# Side-chain replacements in a minibinder against TeaD

The target was the TRAP-T-associated universal stress protein TeaD from Methanobrevibacter.

Target sequence: MYNKILLPTDGSEFAEKAEKHALFIAEASGAEIIALSVVETSFSIGLPSDDTIFHINQLLKKESEKNLQRVEKIREEANSNVKMTLKVDEGSPAEVILDNITKENIDLVIMGSSGKSGFDKFIMGSVAEKVVKAAKCSVLLAQ

Starting binder sequence: SEEEEKEKAKKVIKEVFDLVEEKYDKDKFKNKEDIEEFMEEVKEIFKKSNLDKDQRKELYKVYLVIKELLLYLVKKKNN

Computed backbone of the complex, before any changes:
């Protein structure tokens, strides 16, 4: 049984598939969902100006808010009453996801797989690979 | 003065980021070609600012970061 599901989202088609799985499982289990968008901070490294860093972060935060608005829209369109908390964190995506697993007592991560066709094989995204290898809870990769 | 040049640079950088935000809000960055066209506009804005050598170096760093950021955002949407 799951109590708390972490749903990392980047606004991609794969993230939308992951959300549909998360809603289904949360409805079946009574779990709540934390939808997490990560503002990647690597763009600010080496810049001397706090004003420039501020502008970069504002744009990335706007993108993050847009992604979370799309997540909420999908829940509403599905007529779901699942409790969903929208959360924005900053940092390296895999590290932030793993940190949230511990801090929020997450028992299931549902995330999109970055499947890229070629040679009839899926190529797992670098964030998903890192999370699967290090997570201290179950991970479901939605395809 | 040095402080006047820095203040002018901040205003030019803000002008460019305001333009980035406007085009982003209007969904104007759909592919690499859109970004390349916009970055030529940014280059011209920075050239017209006529700032001293130290501030031009700062603007160049900002130019590179904006290009990388926009490419990242377009790649993320298409991934």

All structures were predicted, and every judgement of binding was computed from them rather than measured.

## 1. F17A/E68L

The starting binder was the first template, the running best against which a variant was compared. Its F17, in helix 1, lay against target T52, H55 and I56, and its E68, in helix 3, against target F43.

Together the replacements were expected to hurt greatly, and no reliable complex was predicted. Removing the aromatic ring plausibly left a gap against the target helix, although E68L may have contributed.

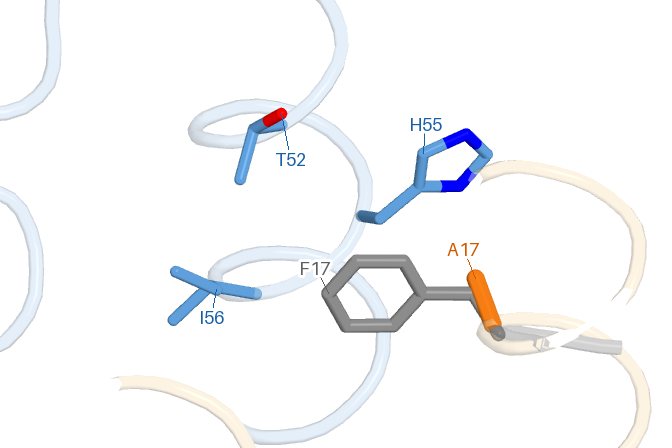
F17A near target T52, H55 and I56, with the variant overlaid on the earlier pose (old side chain gray, new orange, target residues blue). Throughout, dashed lines are the polar contacts of just the one model drawn; the description keeps to bonds found in a majority of the models.

## 2. L69V

Binder L69, in helix 3, contacted a hydrophobic patch formed by target F43, I56, L59 and L60.

Valine was expected to help, and this variant became the template. It retained only F43 and I56, while binder K10 lost its salt bridge to target D51 and binder Y72 its hydrogen bond to target E40. These losses did not explain the gain; perhaps the shorter side chain fitted more easily.

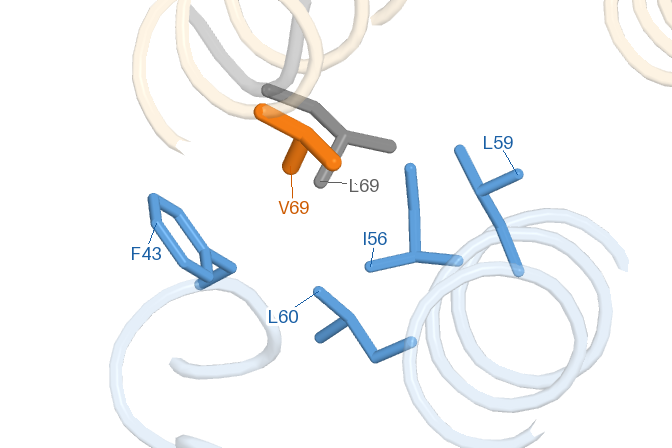
L69V with target F43, I56, L59 and L60.

## 3. E58W

In helix 3, binder E58 rested against P48 in a target loop.

The change was expected to hurt, so the template stayed. Tryptophan touched both target P48 and S49, but a bulky ring may have suited this partly polar loop less well than glutamate.

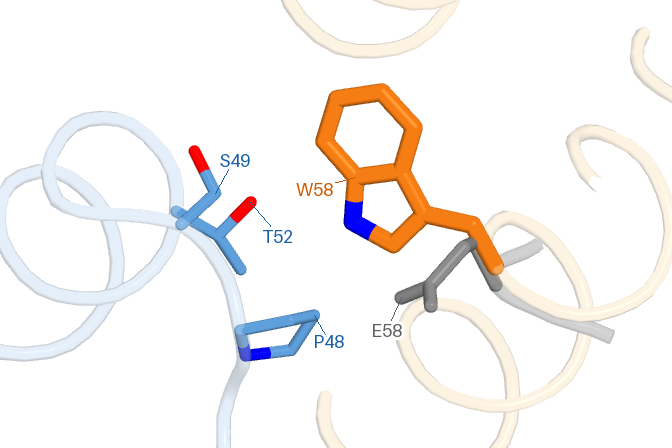
E58W with target P48, S49 and T52.

## 4. K28E/Y72S

Binder K28, in a loop, had no stable target partner, whereas Y72 in helix 3 leaned on target F43 and L60.

This pair was expected to hurt and was dropped. Neither new residue held a steady contact. Binder L64 gained target I45 and binder E68 hydrogen-bonded to target S44, but binder V65 lost target L47 and binder V69 lost target I56. Uncovering F43 seemed the likelier cause, though it was not isolated.

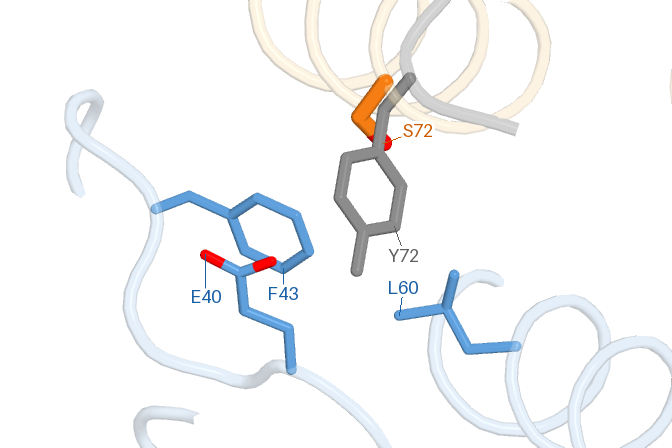
Y72S with target E40, F43 and L60.

## 5. K75D

Binder K75, late in helix 3, only grazed target K116.

Reversing its charge was expected to make little difference, and the template was retained. Aspartate found no lasting partner, suggesting a position peripheral to the interface.

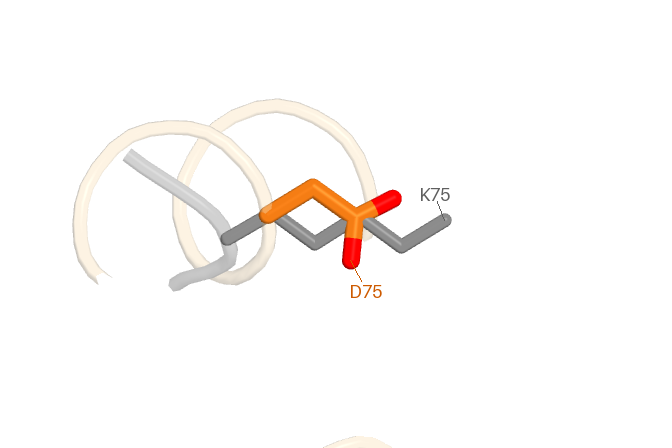
K75D, with no target residue near enough to show.

## 6. D25N

Binder D25, in helix 1, formed a salt bridge with target K62.

The neutral amide was expected to hurt and was not kept. N25 hardly reached target K62, and binder Y24 also lost its packing against that lysine. Since asparagine and aspartate are similar in size, the missing negative charge was the probable cause.

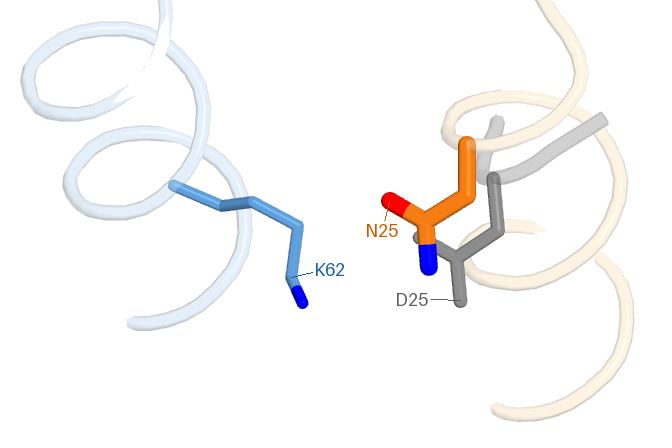
D25N with target K62.

## 7. Y72I/L73Y

These helix 3 neighbours covered adjoining target surfaces, Y72 meeting F43 and L60, and L73 meeting L59 and E63.

The combination was expected to hurt severely; it gave no dependable pose and was discarded. Branched isoleucine may have fitted poorly against target F43, or the new tyrosine hydroxyl may have lacked room or a partner.

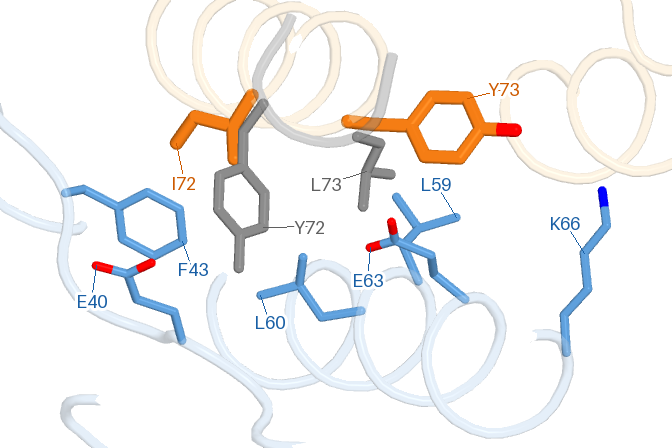
Y72I/L73Y with target E40, F43, L59, L60, E63 and K66.

## 8. E58L/V65Q/L70S

Along binder helix 3, E58 touched target P48, V65 sat against target L47 and I56, and L70 just reached target L59.

These replacements were expected to hurt badly and were abandoned. The binder could not be placed with confidence. Glutamine may have been too long and polar for its hydrophobic site, and serine may have weakened the binder's own core, but the effects could not be separated.

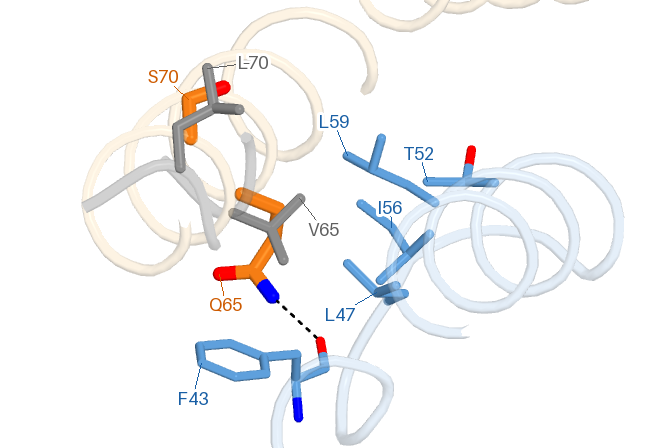
V65Q/L70S with target F43, L47, T52, I56 and L59.

## 9. K61A/L73F

In helix 3, binder K61 had no persistent target contact, while L73 lay against target L59 and E63.

The pair was expected to help, and both replacements entered the template. A61 packed against target P48, F73 added target L60 to the leucine's partners, and binder V69 regained target L59. Fuller hydrophobic coverage was a reasonable explanation, with neither replacement assured of the credit.

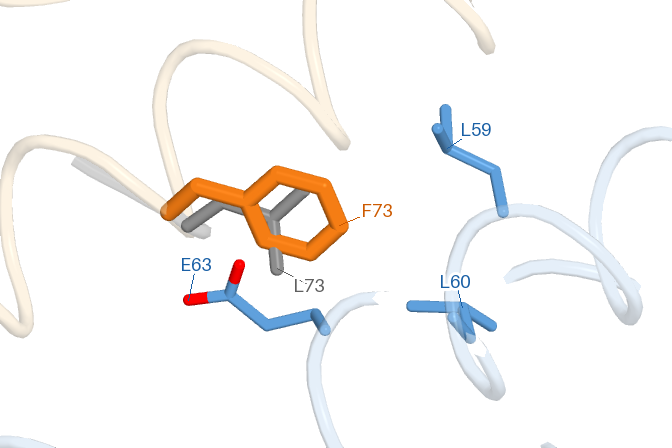
L73F with target L59, L60 and E63.

## 10. K10E

Binder K10, in helix 1, no longer had a steady target partner in this template.

Glutamate was expected neither to help nor to hurt appreciably, and was not adopted. It sat near the like-charged target D51, while binder V65 gained contact with target F43. Solvent probably screened the repulsion.

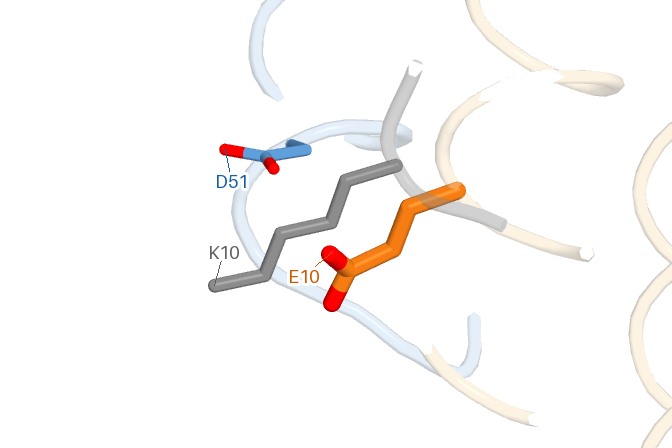
K10E with target D51.

## 11. Y72F/F73K

Binder Y72 now touched target F43, and F73 spanned target L59, L60 and E63.

Replacing both was expected to hurt greatly, leaving the template unchanged. No trustworthy complex emerged. Lysine might have paired with target E63, but it exchanged a ring for a charge beside the target leucines, a probable liability. The lost tyrosine hydroxyl could also have mattered.

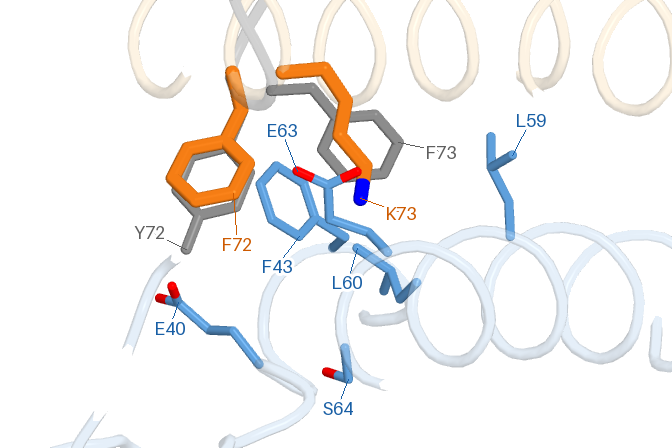
Y72F/F73K overlaid on the earlier pose, with target E40, F43, L59, L60, E63 and S64.

## 12. I66M

Binder I66, in helix 3, made only marginal contact with target I56.

Methionine was expected to hurt severely and was rejected. Its own contact remained marginal, but binder V69 shifted from target I56 and L59 to L60. Isoleucine may therefore have helped position the helix, although the contacts hardly accounted for so large an effect.

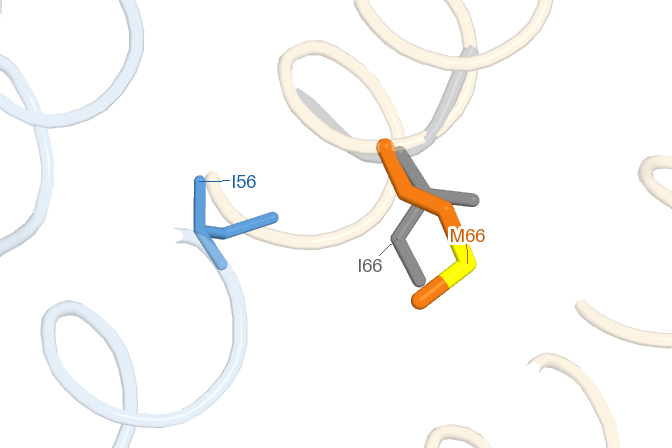
I66M with target I56.

## 13. D25L/Y72F

Binder D25 paired with target K62 from helix 1, and Y72 met target F43 from helix 3.

A large penalty followed: the variant was expected to hurt, had no credible pose and was set aside. Leucine could not form the salt bridge, whose loss had already appeared costly in D25N. Y72F, shared with variant 11, remained another suspect.

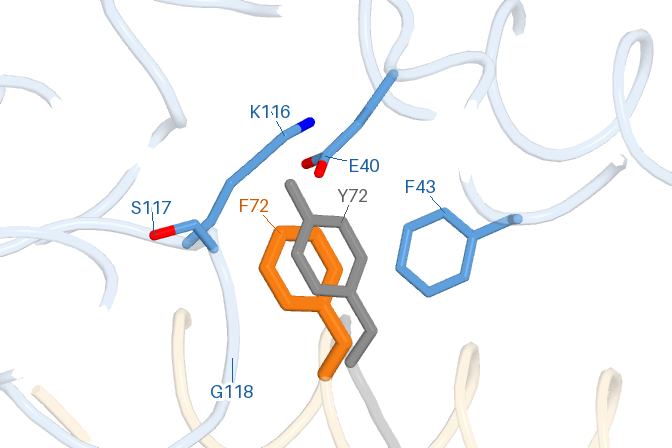
Y72F with target E40, F43, K116, S117 and G118.

## 14. A9R/Y72H/K77R

Binder A9, in helix 1, had no regular target contact. In helix 3, Y72 touched target F43, and K77 formed a salt bridge with target E63 near the like-charged target K66.

The set was expected to help and became the template. R9 brushed target S49, R77 preserved the lysine's interactions, and H72 kept target F43 while hydrogen-bonding to target E40. Binder N79 gained a backbone hydrogen bond with target E13, though binder V69 lost target I56. The added polar contacts may have been responsible, but no replacement was tested alone.

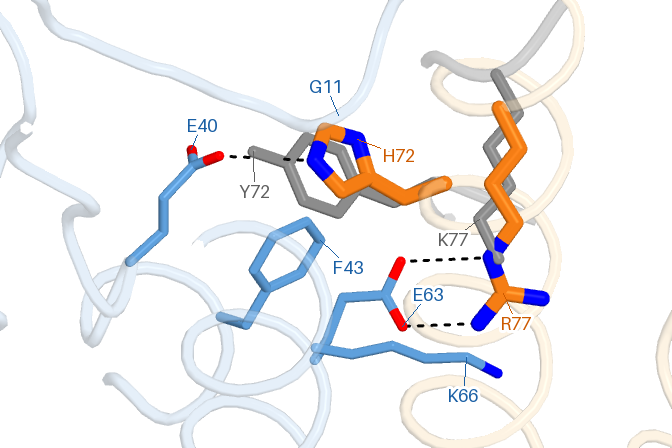
Y72H/K77R with target G11, E40, F43, E63 and K66.

## 15. V20T

Binder V20, in helix 1, packed against target L59.

Little change was expected from threonine, so valine stayed. T20 scarcely touched the leucine, and binder E21 lost its packing and salt bridge with target K62. Those contacts were apparently dispensable in this setting.

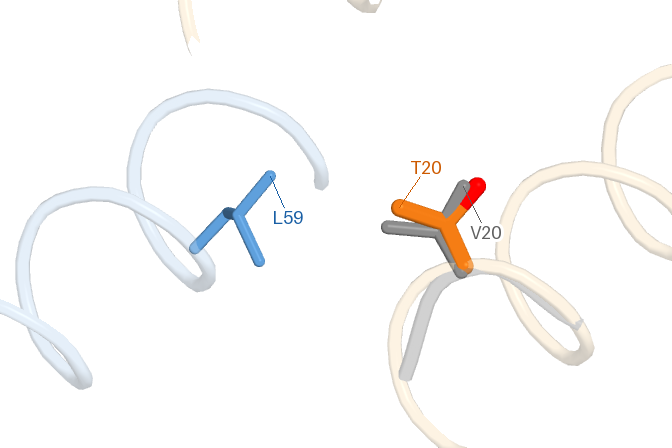
V20T with target L59.

## 16. K47D

Binder K47 lay in helix 2 without a stable target contact.

The replacement was expected to be essentially neutral and was not carried forward. Aspartate likewise stayed clear of the target, which presumably made its charge unimportant.

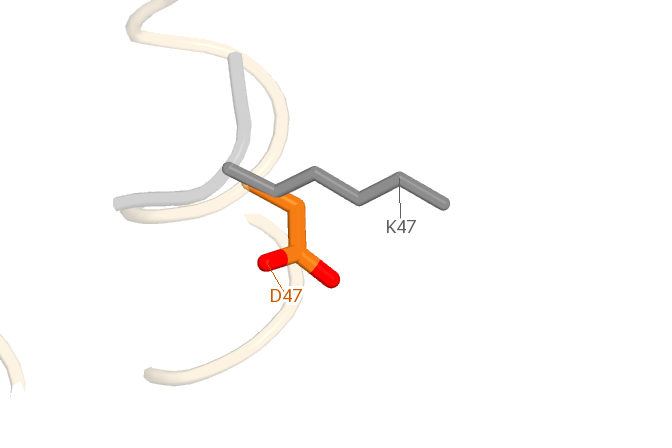
K47D, with no target residue within drawing distance.

## 17. V65G/H72N

In helix 3, binder V65 contacted target L47 and I56, while H72 touched target F43 and hydrogen-bonded to target E40.

No clear help or harm was expected, and the template stood. G65 only skimmed the valine's partners, and N72 kept F43 without the hydrogen bond. Binder V69 recovered target I56, binder K76 switched its salt bridge from target D10 to E40, and binder E58 lost its hydrogen bond to target S49. The new contacts may have offset the losses.

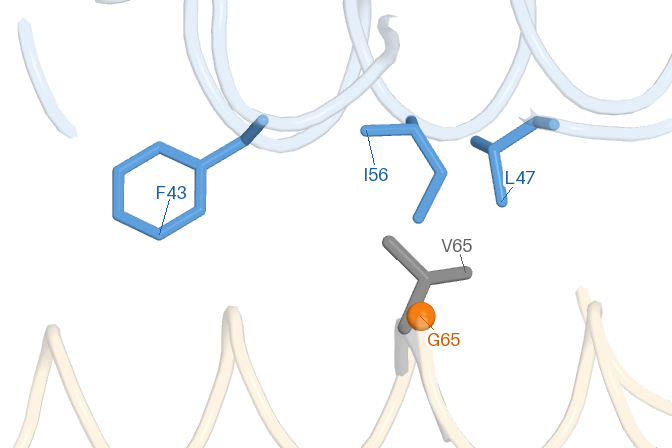
V65G with target F43, L47 and I56.

## 18. H72G/K76T

Binder H72 engaged target E40 and F43. A turn further along helix 3, K76 packed against target D10 and formed a salt bridge with it.

Shortening both was expected to hurt, and neither replacement was kept. G72 had no steady contact, and T76 touched target D10 and S12 without a salt bridge. Binder V69 regained target I56, but binder E58 lost its bond to target S49 and binder N79 left target F14. Exposing F43, as in variant 4, or removing the charge pair could explain the decline.

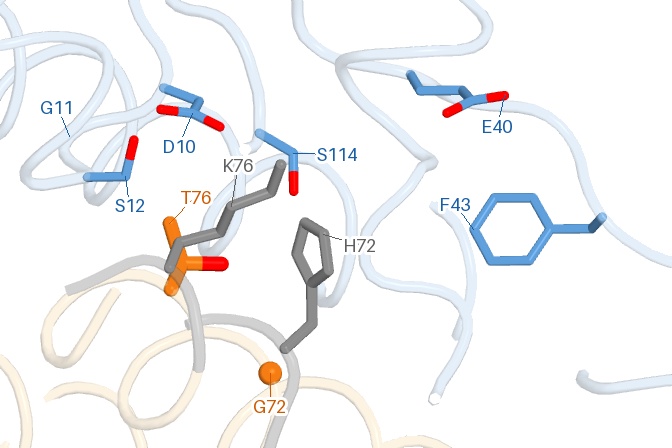
H72G/K76T with target D10, G11, S12, E40, F43 and S114.

## 19. D25L/I66E/F73Y

Binder D25 paired with target K62, I66 lightly touched target I56, and F73 covered target L59, L60 and E63.

The combination was expected to hurt greatly and was discarded, with no convincing pose predicted. Each replacement had a plausible cost: a broken salt bridge, a charge at a sensitive hydrophobic position, and a hydroxyl beside the target leucines.

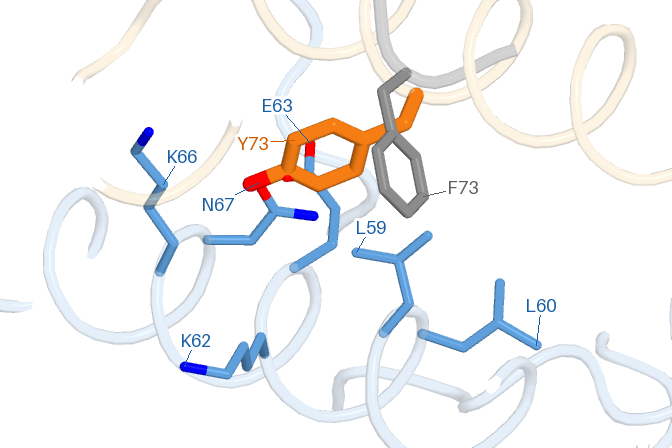
F73Y overlaid on the earlier pose, with target L59, L60, K62, E63, K66 and N67.

## Final design and interface preferences

Variant 14 was the best overall, carrying A9R/K61A/L69V/Y72H/L73F/K77R. Its interface was confidently modelled, and it was predicted to bind far better than the starting design.

Final binder sequence: SEEEEKEKRKKVIKEVFDLVEEKYDKDKFKNKEDIEEFMEEVKEIFKKSNLDKDQRKELYAVYLVIKEVLLHFVKKRNN

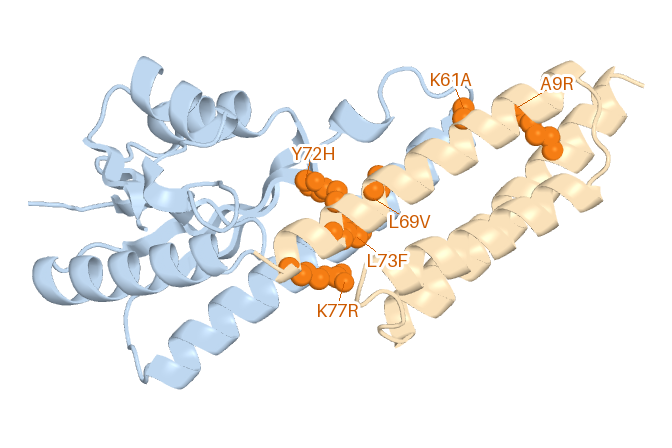
The final complex, with the target pale blue, the binder pale orange and side chains differing from the start as orange spheres.

The predictions favored hydrophobic coverage of target F43, I56, L59 and L60 from binder helices 1 and 3. On the binder, this meant valine over leucine at 69, isoleucine over methionine at 66 and, on evidence from combined replacements, phenylalanine at 17 and 73. Position 72 did best with a polar side chain large enough to reach target F43, such as histidine.

Around this patch, the predictions favored aspartate at binder position 25 opposite target K62, and the best design also paired K76 with target D10 and R77 with target E63. Binder positions 10, 47 and 75 tolerated charge reversal, and position 20 accepted threonine.

The predictions argued against neutralizing binder D25 or placing tryptophan at 58. Less certainly, because other replacements accompanied them, they disfavored alanine at 17, glutamine at 65, tyrosine or lysine at 73, and glycine, serine, isoleucine or phenylalanine at 72.